# Mutation trials on a minibinder for a DUF6457 domain-containing protein

The target was a DUF6457 domain-containing protein from Cellulomonadaceae.

Target sequence: MNEYDAREAAPDPADDAVRWAALVTAELDIPGDDLGRLSRSVLDMVRDVAHGVNRPSAPLTAFLVGLAAGRAAQANGAQIDVEVQTRLDQVMHLVQSWQTANEQ

Starting binder sequence: DDDDDEITLEEAAEILREGLELARRNGFNPFVVFFSFFFFLSAVYALSDGEDPEEAIRIFSSPFSEFLSSS

Computed backbone of the complex, before any changes:
Amino acid sequence: MNEYDAREAAPDPADDAVRWAALVTAELDIPGDDLGRLSRSVLDMVRDVAHGVNRPSAPLTAFLVGLAAGRAAQANGAQIDVEVQTRLDQVMHLVQSWQTANEQ
Amino acid sequence: DDDDDEITLEEAAEILREGLELARRNGFNPFVVFFSFFFFLSAVYALSDGEDPEEAIRIFSSPFSEFLSSS
């Protein structure tokens, strides 16, 4: 079992995600300049969840962050990057609490 | 299956169906769901070494299209 190394280097999945986001935002006429940077932050959170909780929880958490941030951005008229980052911070706090509660 | 296992595309599809069911039950706007699907895809790629992006898109397109059709 080798979960491991923060020195992960291969940004290939992140690059594909950024390209996909650019295509989608252009097609839907959504302002998406910040979405590429948000993808990196989301992937950092994904790694934190995978390491601190478990790997299967990370894709679900990423989906839930998108739901919450997207709804808030529509309701508030606020920038999507702010709403996403707020939820990422909340998730990182939850991971820390989870680890403390499970103290292995 | 636990913390250290790679996520297979079939396991990821089950997780996606759970998320889509939650979104449907709570009346989330389809644009918000599509946005969330993108974050889900990014996470699957980050956790699934060696996966073919085209194959992942094909596997996930079916449940997502069914969700949009039923909305």

All structures and binding effects described here were predicted by a model, and experiments might show something different.

## Trial 1: tryptophan in place of Val33

Tryptophan went in place of Val33, a residue in the binder's second helix that only grazed target Phe63 and Leu67. The mutation was predicted to diminish binding, so the starting design remained the template, the best design so far. No reliable pose emerged. The large indole ring may have been hard to fit where valine had sat.

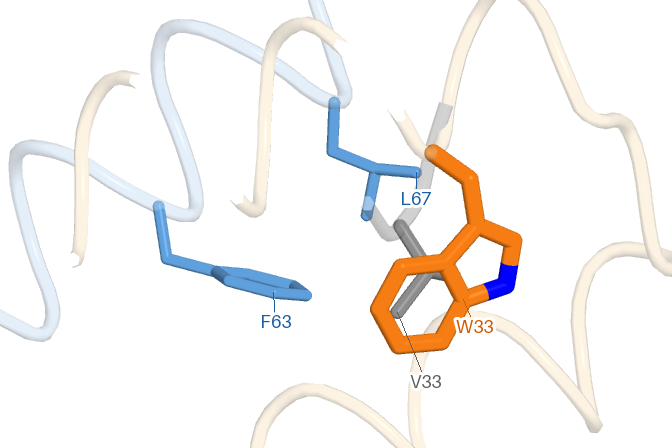
Tryptophan (orange) in place of binder Val33 (gray), with target Phe63 and Leu67 (blue). Here and below, any dashes link polar atoms that lie close in one sampled model; only those that persist from model to model count as bonds in the text.

## Trial 2: methionine in place of Gly19, histidine in place of Val32

Binder Gly19, in the first helix, lay at the edge of target Phe63 and became methionine. Binder Val32, in the second, rested against target Leu67, Gly70 and Gln74 and became histidine. Predicted binding diminished, and the template was kept. The variant could not be placed with confidence. A polar ring may have suited valine's site poorly, though neither mutation was tested alone.

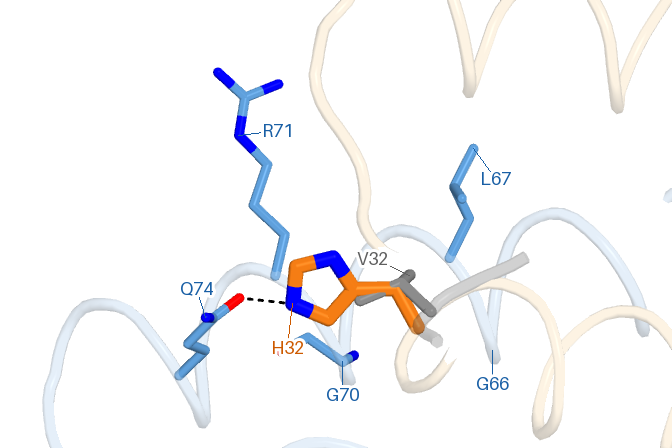
Histidine in place of binder Val32, with target Gly66, Leu67, Gly70, Arg71 and Gln74.

## Trial 3: threonine in place of Ile15, valine in place of Ser36

Threonine replaced first-helix Ile15, which touched target Pro56 and Leu60. Valine replaced the binder's second-helix Ser36, which nestled against target Phe63, Gly66 and Leu67 and hydrogen-bonded to the backbone of the last two. The pair was predicted to diminish binding and was dropped. Its pose was uncertain, but valine lacks a hydroxyl, making the loss of those hydrogen bonds a plausible cause.

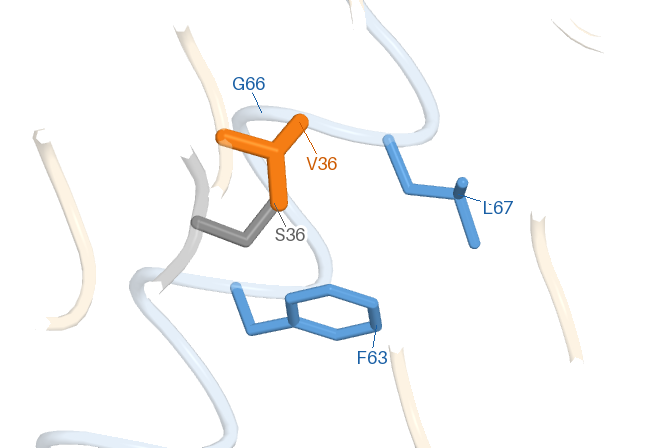
Valine in place of binder Ser36, with target Phe63, Gly66 and Leu67.

## Trial 4: isoleucine in place of Phe28, lysine in place of Ser36

The binder's loop residue Phe28, which lay against target Leu67 and Arg71, became isoleucine, while its Ser36, bonded to the target backbone, became lysine. Modelled binding diminished sharply, leaving the template as it was. There was no dependable pose to inspect. Lysine was probably too long for a site so near the target helix, and losing the aromatic ring may have added to the cost.

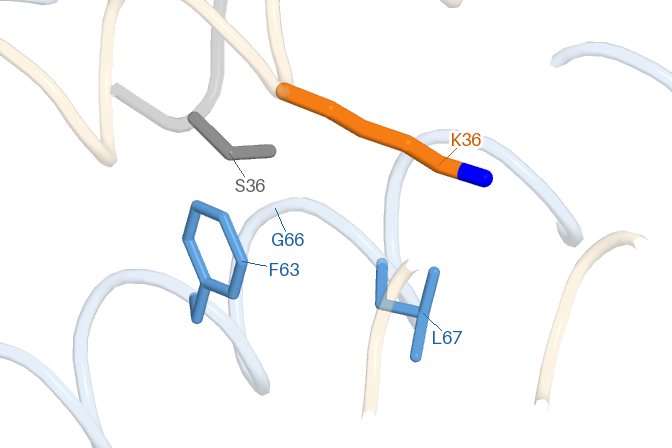
Lysine in place of binder Ser36, with target Phe63, Gly66 and Leu67.

## Trial 5: glutamate in place of Ala46

Glutamate went in place of Ala46, late in the binder's second helix, where the methyl group scarcely reached target Leu43 and Val46. This mutation was predicted to boost binding, and the variant became the template.

Glu46 pressed against target Leu43 and Arg47 and formed a salt bridge with the arginine. Elsewhere, binder Phe31, Phe34 and Phe35 gained contacts with target Glu27, Trp20 and Leu28, respectively. The longer side chain probably covered surface that alanine could not reach, with the charge pairing a possible extra.

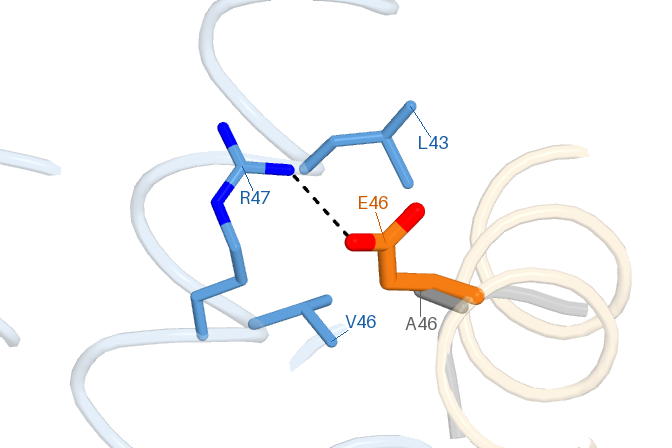
Glutamate in place of binder Ala46, with target Leu43, Val46 and Arg47.

## Trial 6: alanine in place of Gly19, histidine in place of Phe64

Alanine replaced binder Gly19, beside target Phe63, and histidine replaced Phe64, which brushed target Trp20 from the binder's third helix. Together they were predicted to diminish binding greatly, and the template stood. With no trustworthy pose, contacts offered no explanation. The more polar histidine may have disturbed hydrophobic packing around the third helix.

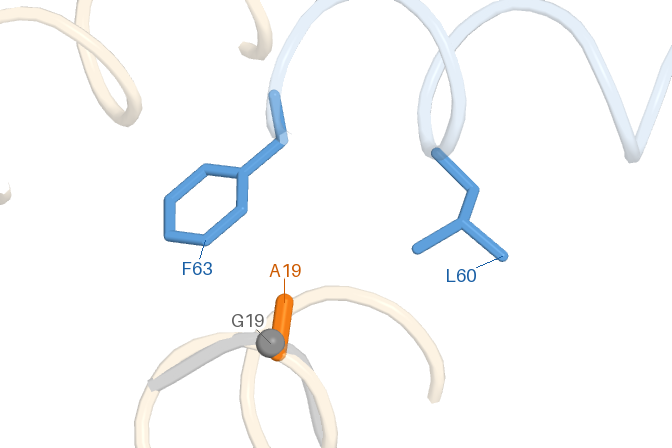
Alanine in place of binder Gly19, with target Leu60 and Phe63.

## Trial 7: alanine in place of Gly19, leucine in place of Ser42

Alanine again replaced binder Gly19 near target Phe63, now with leucine in place of the binder's second-helix Ser42, which had faint contact with target Leu43. The prediction was a boost in binding, and both mutations entered the template.

Ala19 settled against target Phe63 and Leu42 against target Ser39, while binder Ile7 and Phe35 lost target Arg55 and Leu28, respectively. Both new residues favor helices and add nonpolar surface, so either could have helped. Alanine's acceptance here pointed to histidine as the likelier problem in the previous trial.

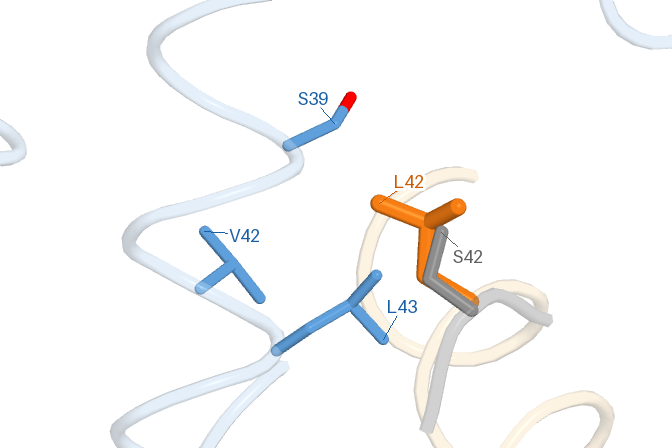
Leucine in place of binder Ser42, with target Ser39, Val42 and Leu43.

## Trial 8: methionine in place of Phe28

Methionine alone went in place of Phe28, the binder loop residue covering target Leu67 and Arg71. Computed binding diminished, so phenylalanine stayed. Met28 reached the same partners, but binder Ile15 lost target Pro56 and binder Phe34 lost target Val24. A rigid, flat ring may have steadied the interface better than a flexible chain.

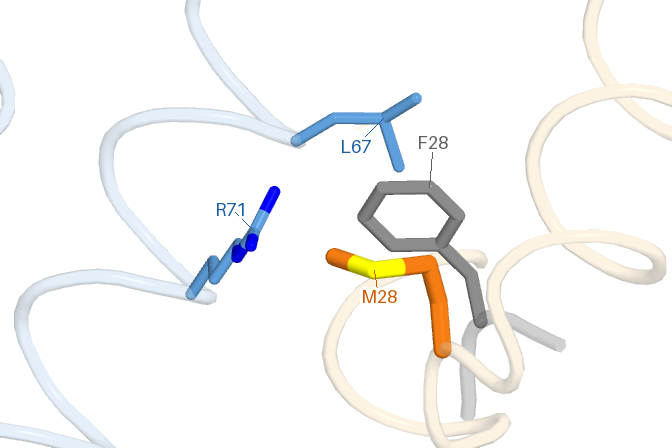
Methionine in place of binder Phe28, with target Leu67 and Arg71.

## Trial 9: tyrosine in place of Glu11, methionine in place of Ser36

Tyrosine replaced the binder's first-helix Glu11, which skimmed target Pro56, and methionine replaced its Ser36, the hydrogen-bond partner of target Gly66 and Leu67. Binding was predicted to diminish steeply, and neither was kept. No clear pose was found. Every replacement of Ser36 had accompanied a loss, suggesting a need for its small size and hydroxyl, although each came with a second mutation.

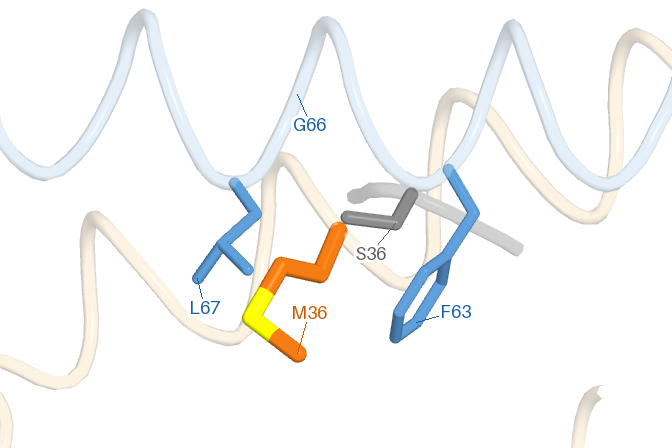
Methionine in place of binder Ser36, with target Phe63, Gly66 and Leu67.

## Trial 10: isoleucine in place of Leu20, tyrosine in place of Phe38

Binder Leu20, against target Phe63 from the first helix, became isoleucine. Binder Phe38, against target Ala21 from the second, became tyrosine. These mutations diminished predicted binding and were set aside.

Tyr38 met target Leu35 and hydrogen-bonded to target Ser39, but Ile20 hardly reached target Phe63, and binder Ile15 left target Pro56 and Leu60. Looser packing along the first helix may have outweighed the new contacts.

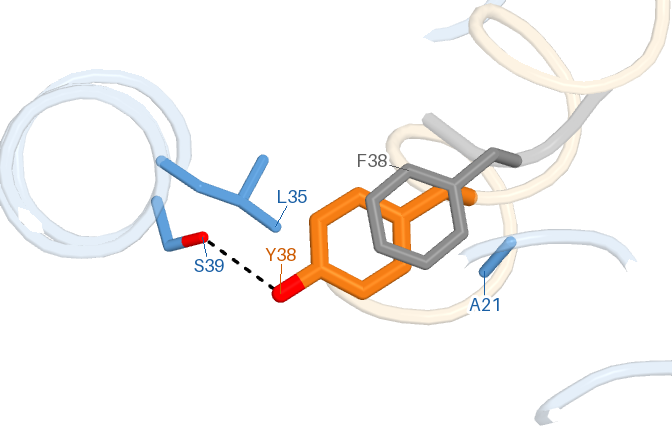
Tyrosine in place of binder Phe38, with target Ala21, Leu35 and Ser39.

## Trial 11: leucine in place of both Ile15 and Phe37

Leucine replaced binder Ile15, which sat on target Pro56 and Leu60, and the binder's second-helix Phe37, which grazed target Phe63. The variant was predicted to diminish binding severely, and the template held.

Leu15 kept only a glancing contact with target Pro56, and Leu37 remained marginal. Binder Leu42 gained target Val42 and Leu43, while binder Phe34 lost target Val24. Weaker packing at position 15 or the loss of aromatic bulk at 37 could have been responsible.

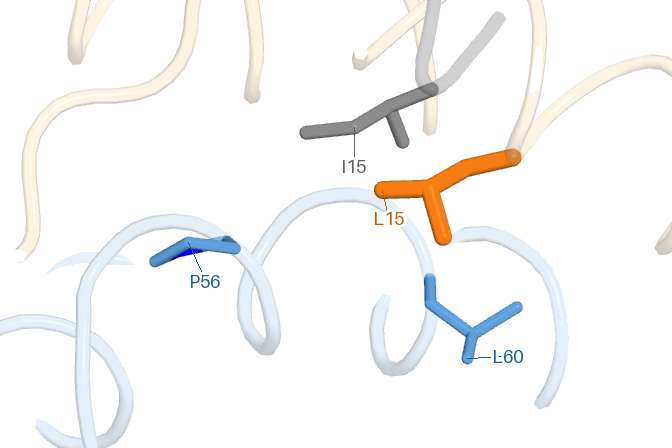
Leucine in place of binder Ile15, with target Pro56 and Leu60.

## Trial 12: threonine in place of Ile15

Threonine went in place of binder Ile15, over target Pro56 and Leu60, this time by itself. Predicted binding was essentially unchanged, and the template kept isoleucine. Thr15 held only target Leu60; binder Ile7 regained target Arg55, and binder Leu47 lost target Pro59. Threonine branches near the backbone as isoleucine does, which may have sufficed. This also cast suspicion on Val36 in trial 3.

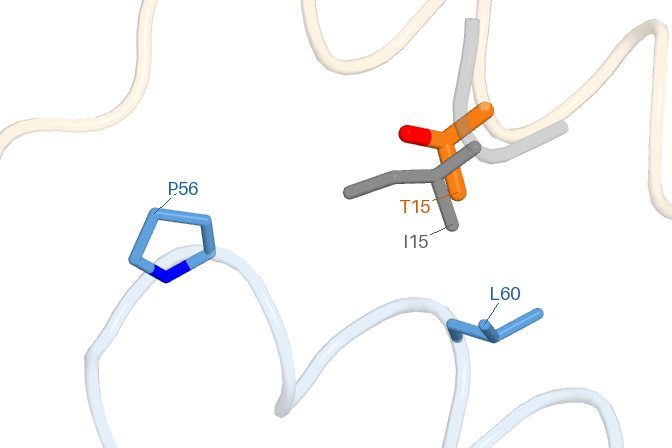
Threonine in place of binder Ile15, with target Pro56 and Leu60.

## Trial 13: arginine in place of Glu6, serine in place of Phe38

Arginine replaced Glu6, which brushed target Arg55 from the binder's opening loop, and serine replaced binder Phe38, which touched target Ala21. The combination boosted modelled binding and became the template.

Arg6 stayed peripheral, whereas Ser38 met target Leu35. Binder Phe34 moved from target Val24 to Ile30 and Pro31, binder Ile7 gained target Arg55, and binder Val44 lost target Pro59. A smaller residue at 38 may have let the helix settle differently, but its effect was not separated from the charge reversal.

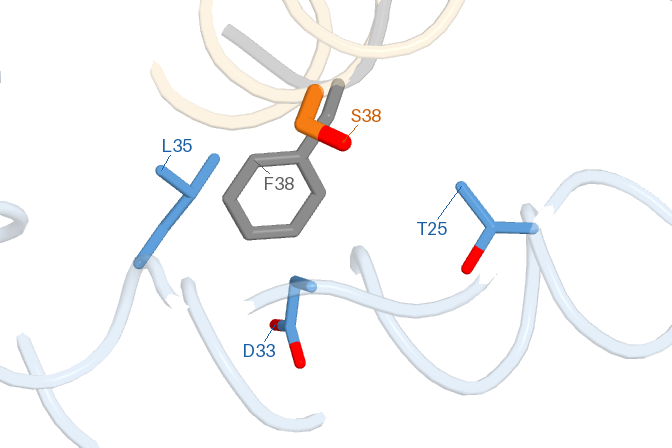
Serine in place of binder Phe38, with target Thr25, Asp33 and Leu35.

## Trial 14: phenylalanine in place of Val33, tryptophan in place of Pro53

Binder Val33, in light contact with target Phe63 and Leu67, became phenylalanine. Pro53, resting on target Trp20 from the binder's third helix, became tryptophan. Predicted binding diminished markedly, and both were discarded.

Neither new ring held a consistent target contact. Among other shifts, binder Phe28 lost target Arg71 and binder Phe35 lost target Gly66. The added bulk may have unsettled the interface while giving up proline's fit against an aromatic ring.

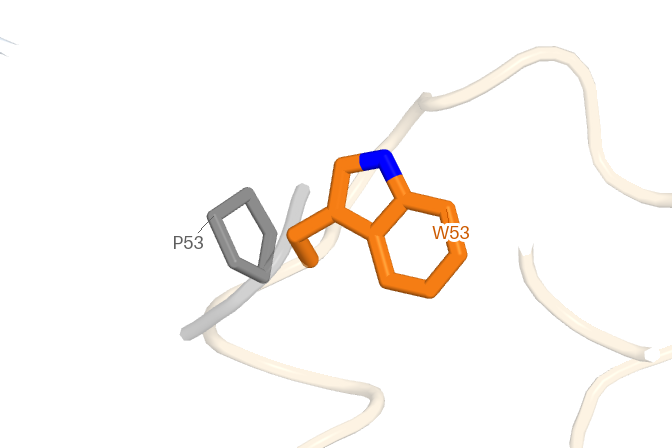
Tryptophan in place of binder Pro53, with no target residue near enough to be drawn.

## Trial 15: leucine in place of Ile7

Leucine replaced Ile7, a binder loop residue lying against target Arg55 and Pro56. The model predicted about the same binding, so the template was retained. Leu7 touched target Pro59 instead, binder Leu42 gained target Leu35, and binder Val32 lost target Gln74. The loop seemed able to trade one contact for a comparable one.

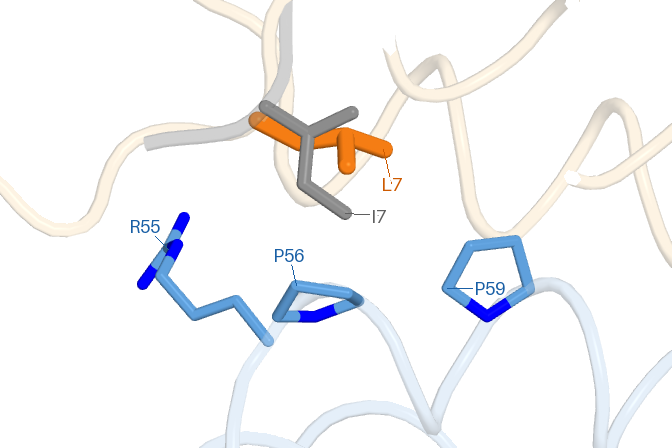
Leucine in place of binder Ile7, with target Arg55, Pro56 and Pro59.

## Trial 16: leucine in place of Glu46, glutamate in place of Asp52

Leucine replaced binder Glu46, which touched target Leu43, Val46 and Arg47 and made the salt bridge. Glutamate replaced the binder's loop residue Asp52, at the fringe of target Trp20. Computed binding held roughly level, and neither was adopted.

Leu46 kept the same neighbors without the salt bridge, and Glu52 stayed marginal. Reach therefore appeared to matter more than charge at position 46, unless the second mutation masked a loss.

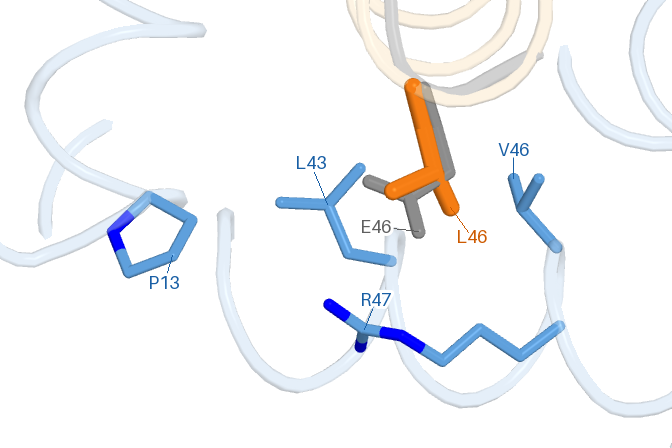
Leucine in place of binder Glu46, with target Pro13, Leu43, Val46 and Arg47.

## Trial 17: leucine in place of Ile7, arginine in place of Phe31

Leucine again replaced binder Ile7, next to target Arg55 and Pro56, while arginine replaced the binder's second-helix Phe31, which just reached target Gln74. Little change in binding was predicted, and the template stayed.

Leu7 grazed target Arg55 and Pro59, and Arg31 grazed target Gln74. Binder Asn26 lost a backbone hydrogen bond with target Arg71, and binder Leu47 lost target Pro59. Both mutated positions probably lay near enough to the rim to tolerate change.

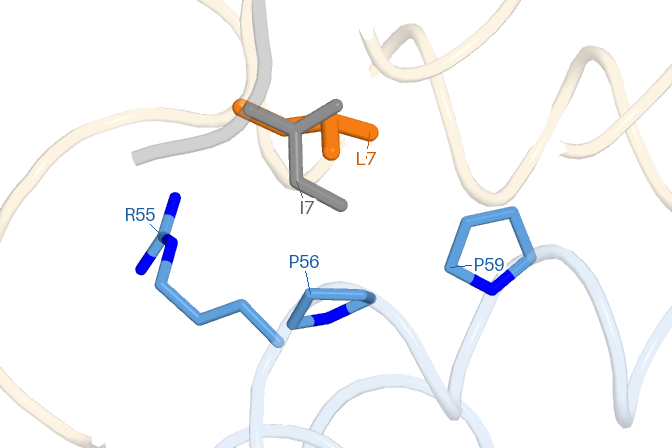
Leucine in place of binder Ile7, with target Arg55, Pro56 and Pro59.

## The final design and what the predictions favored

The best design came from trial 13 and was predicted to bind far better than the start. It carried arginine in place of Glu6, alanine in place of Gly19, serine in place of Phe38, leucine in place of Ser42 and glutamate in place of Ala46.

Final binder sequence: DDDDDRITLEEAAEILREALELARRNGFNPFVVFFSFSFFLLAVYELSDGEDPEEAIRIFSSPFSEFLSSS

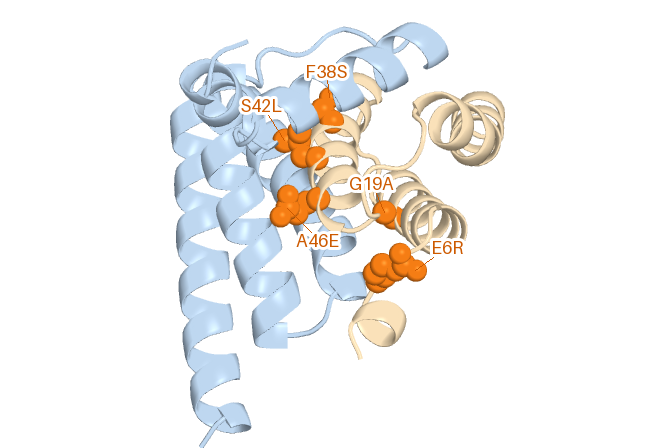
The whole final complex, with the target pale blue, the binder pale orange and side chains differing from the start as orange spheres.

The predictions favored a largely hydrophobic second helix in the binder, with Phe35 and Phe39 near target Gly66 and Val84, Phe40 on target Pro59 and Phe63, and a small Ser36 hydrogen-bonded to the target backbone. Binder position 46 did best with enough length to reach target Leu43 and Arg47, whether glutamate or leucine. Binder Ala19, Ser38 and Leu42 were also favored, though only within paired mutations.

Around that helix, the preferred binder had a beta-branched residue at 15, leucine at 20, an aromatic ring at 28 and proline at 53, while positions 7 and 31 tolerated the changes tried. The predictions argued against methionine at 28 and, from paired trials only, against replacing Ser36, putting large rings at 33 or 53, or putting histidine at 32 or 64.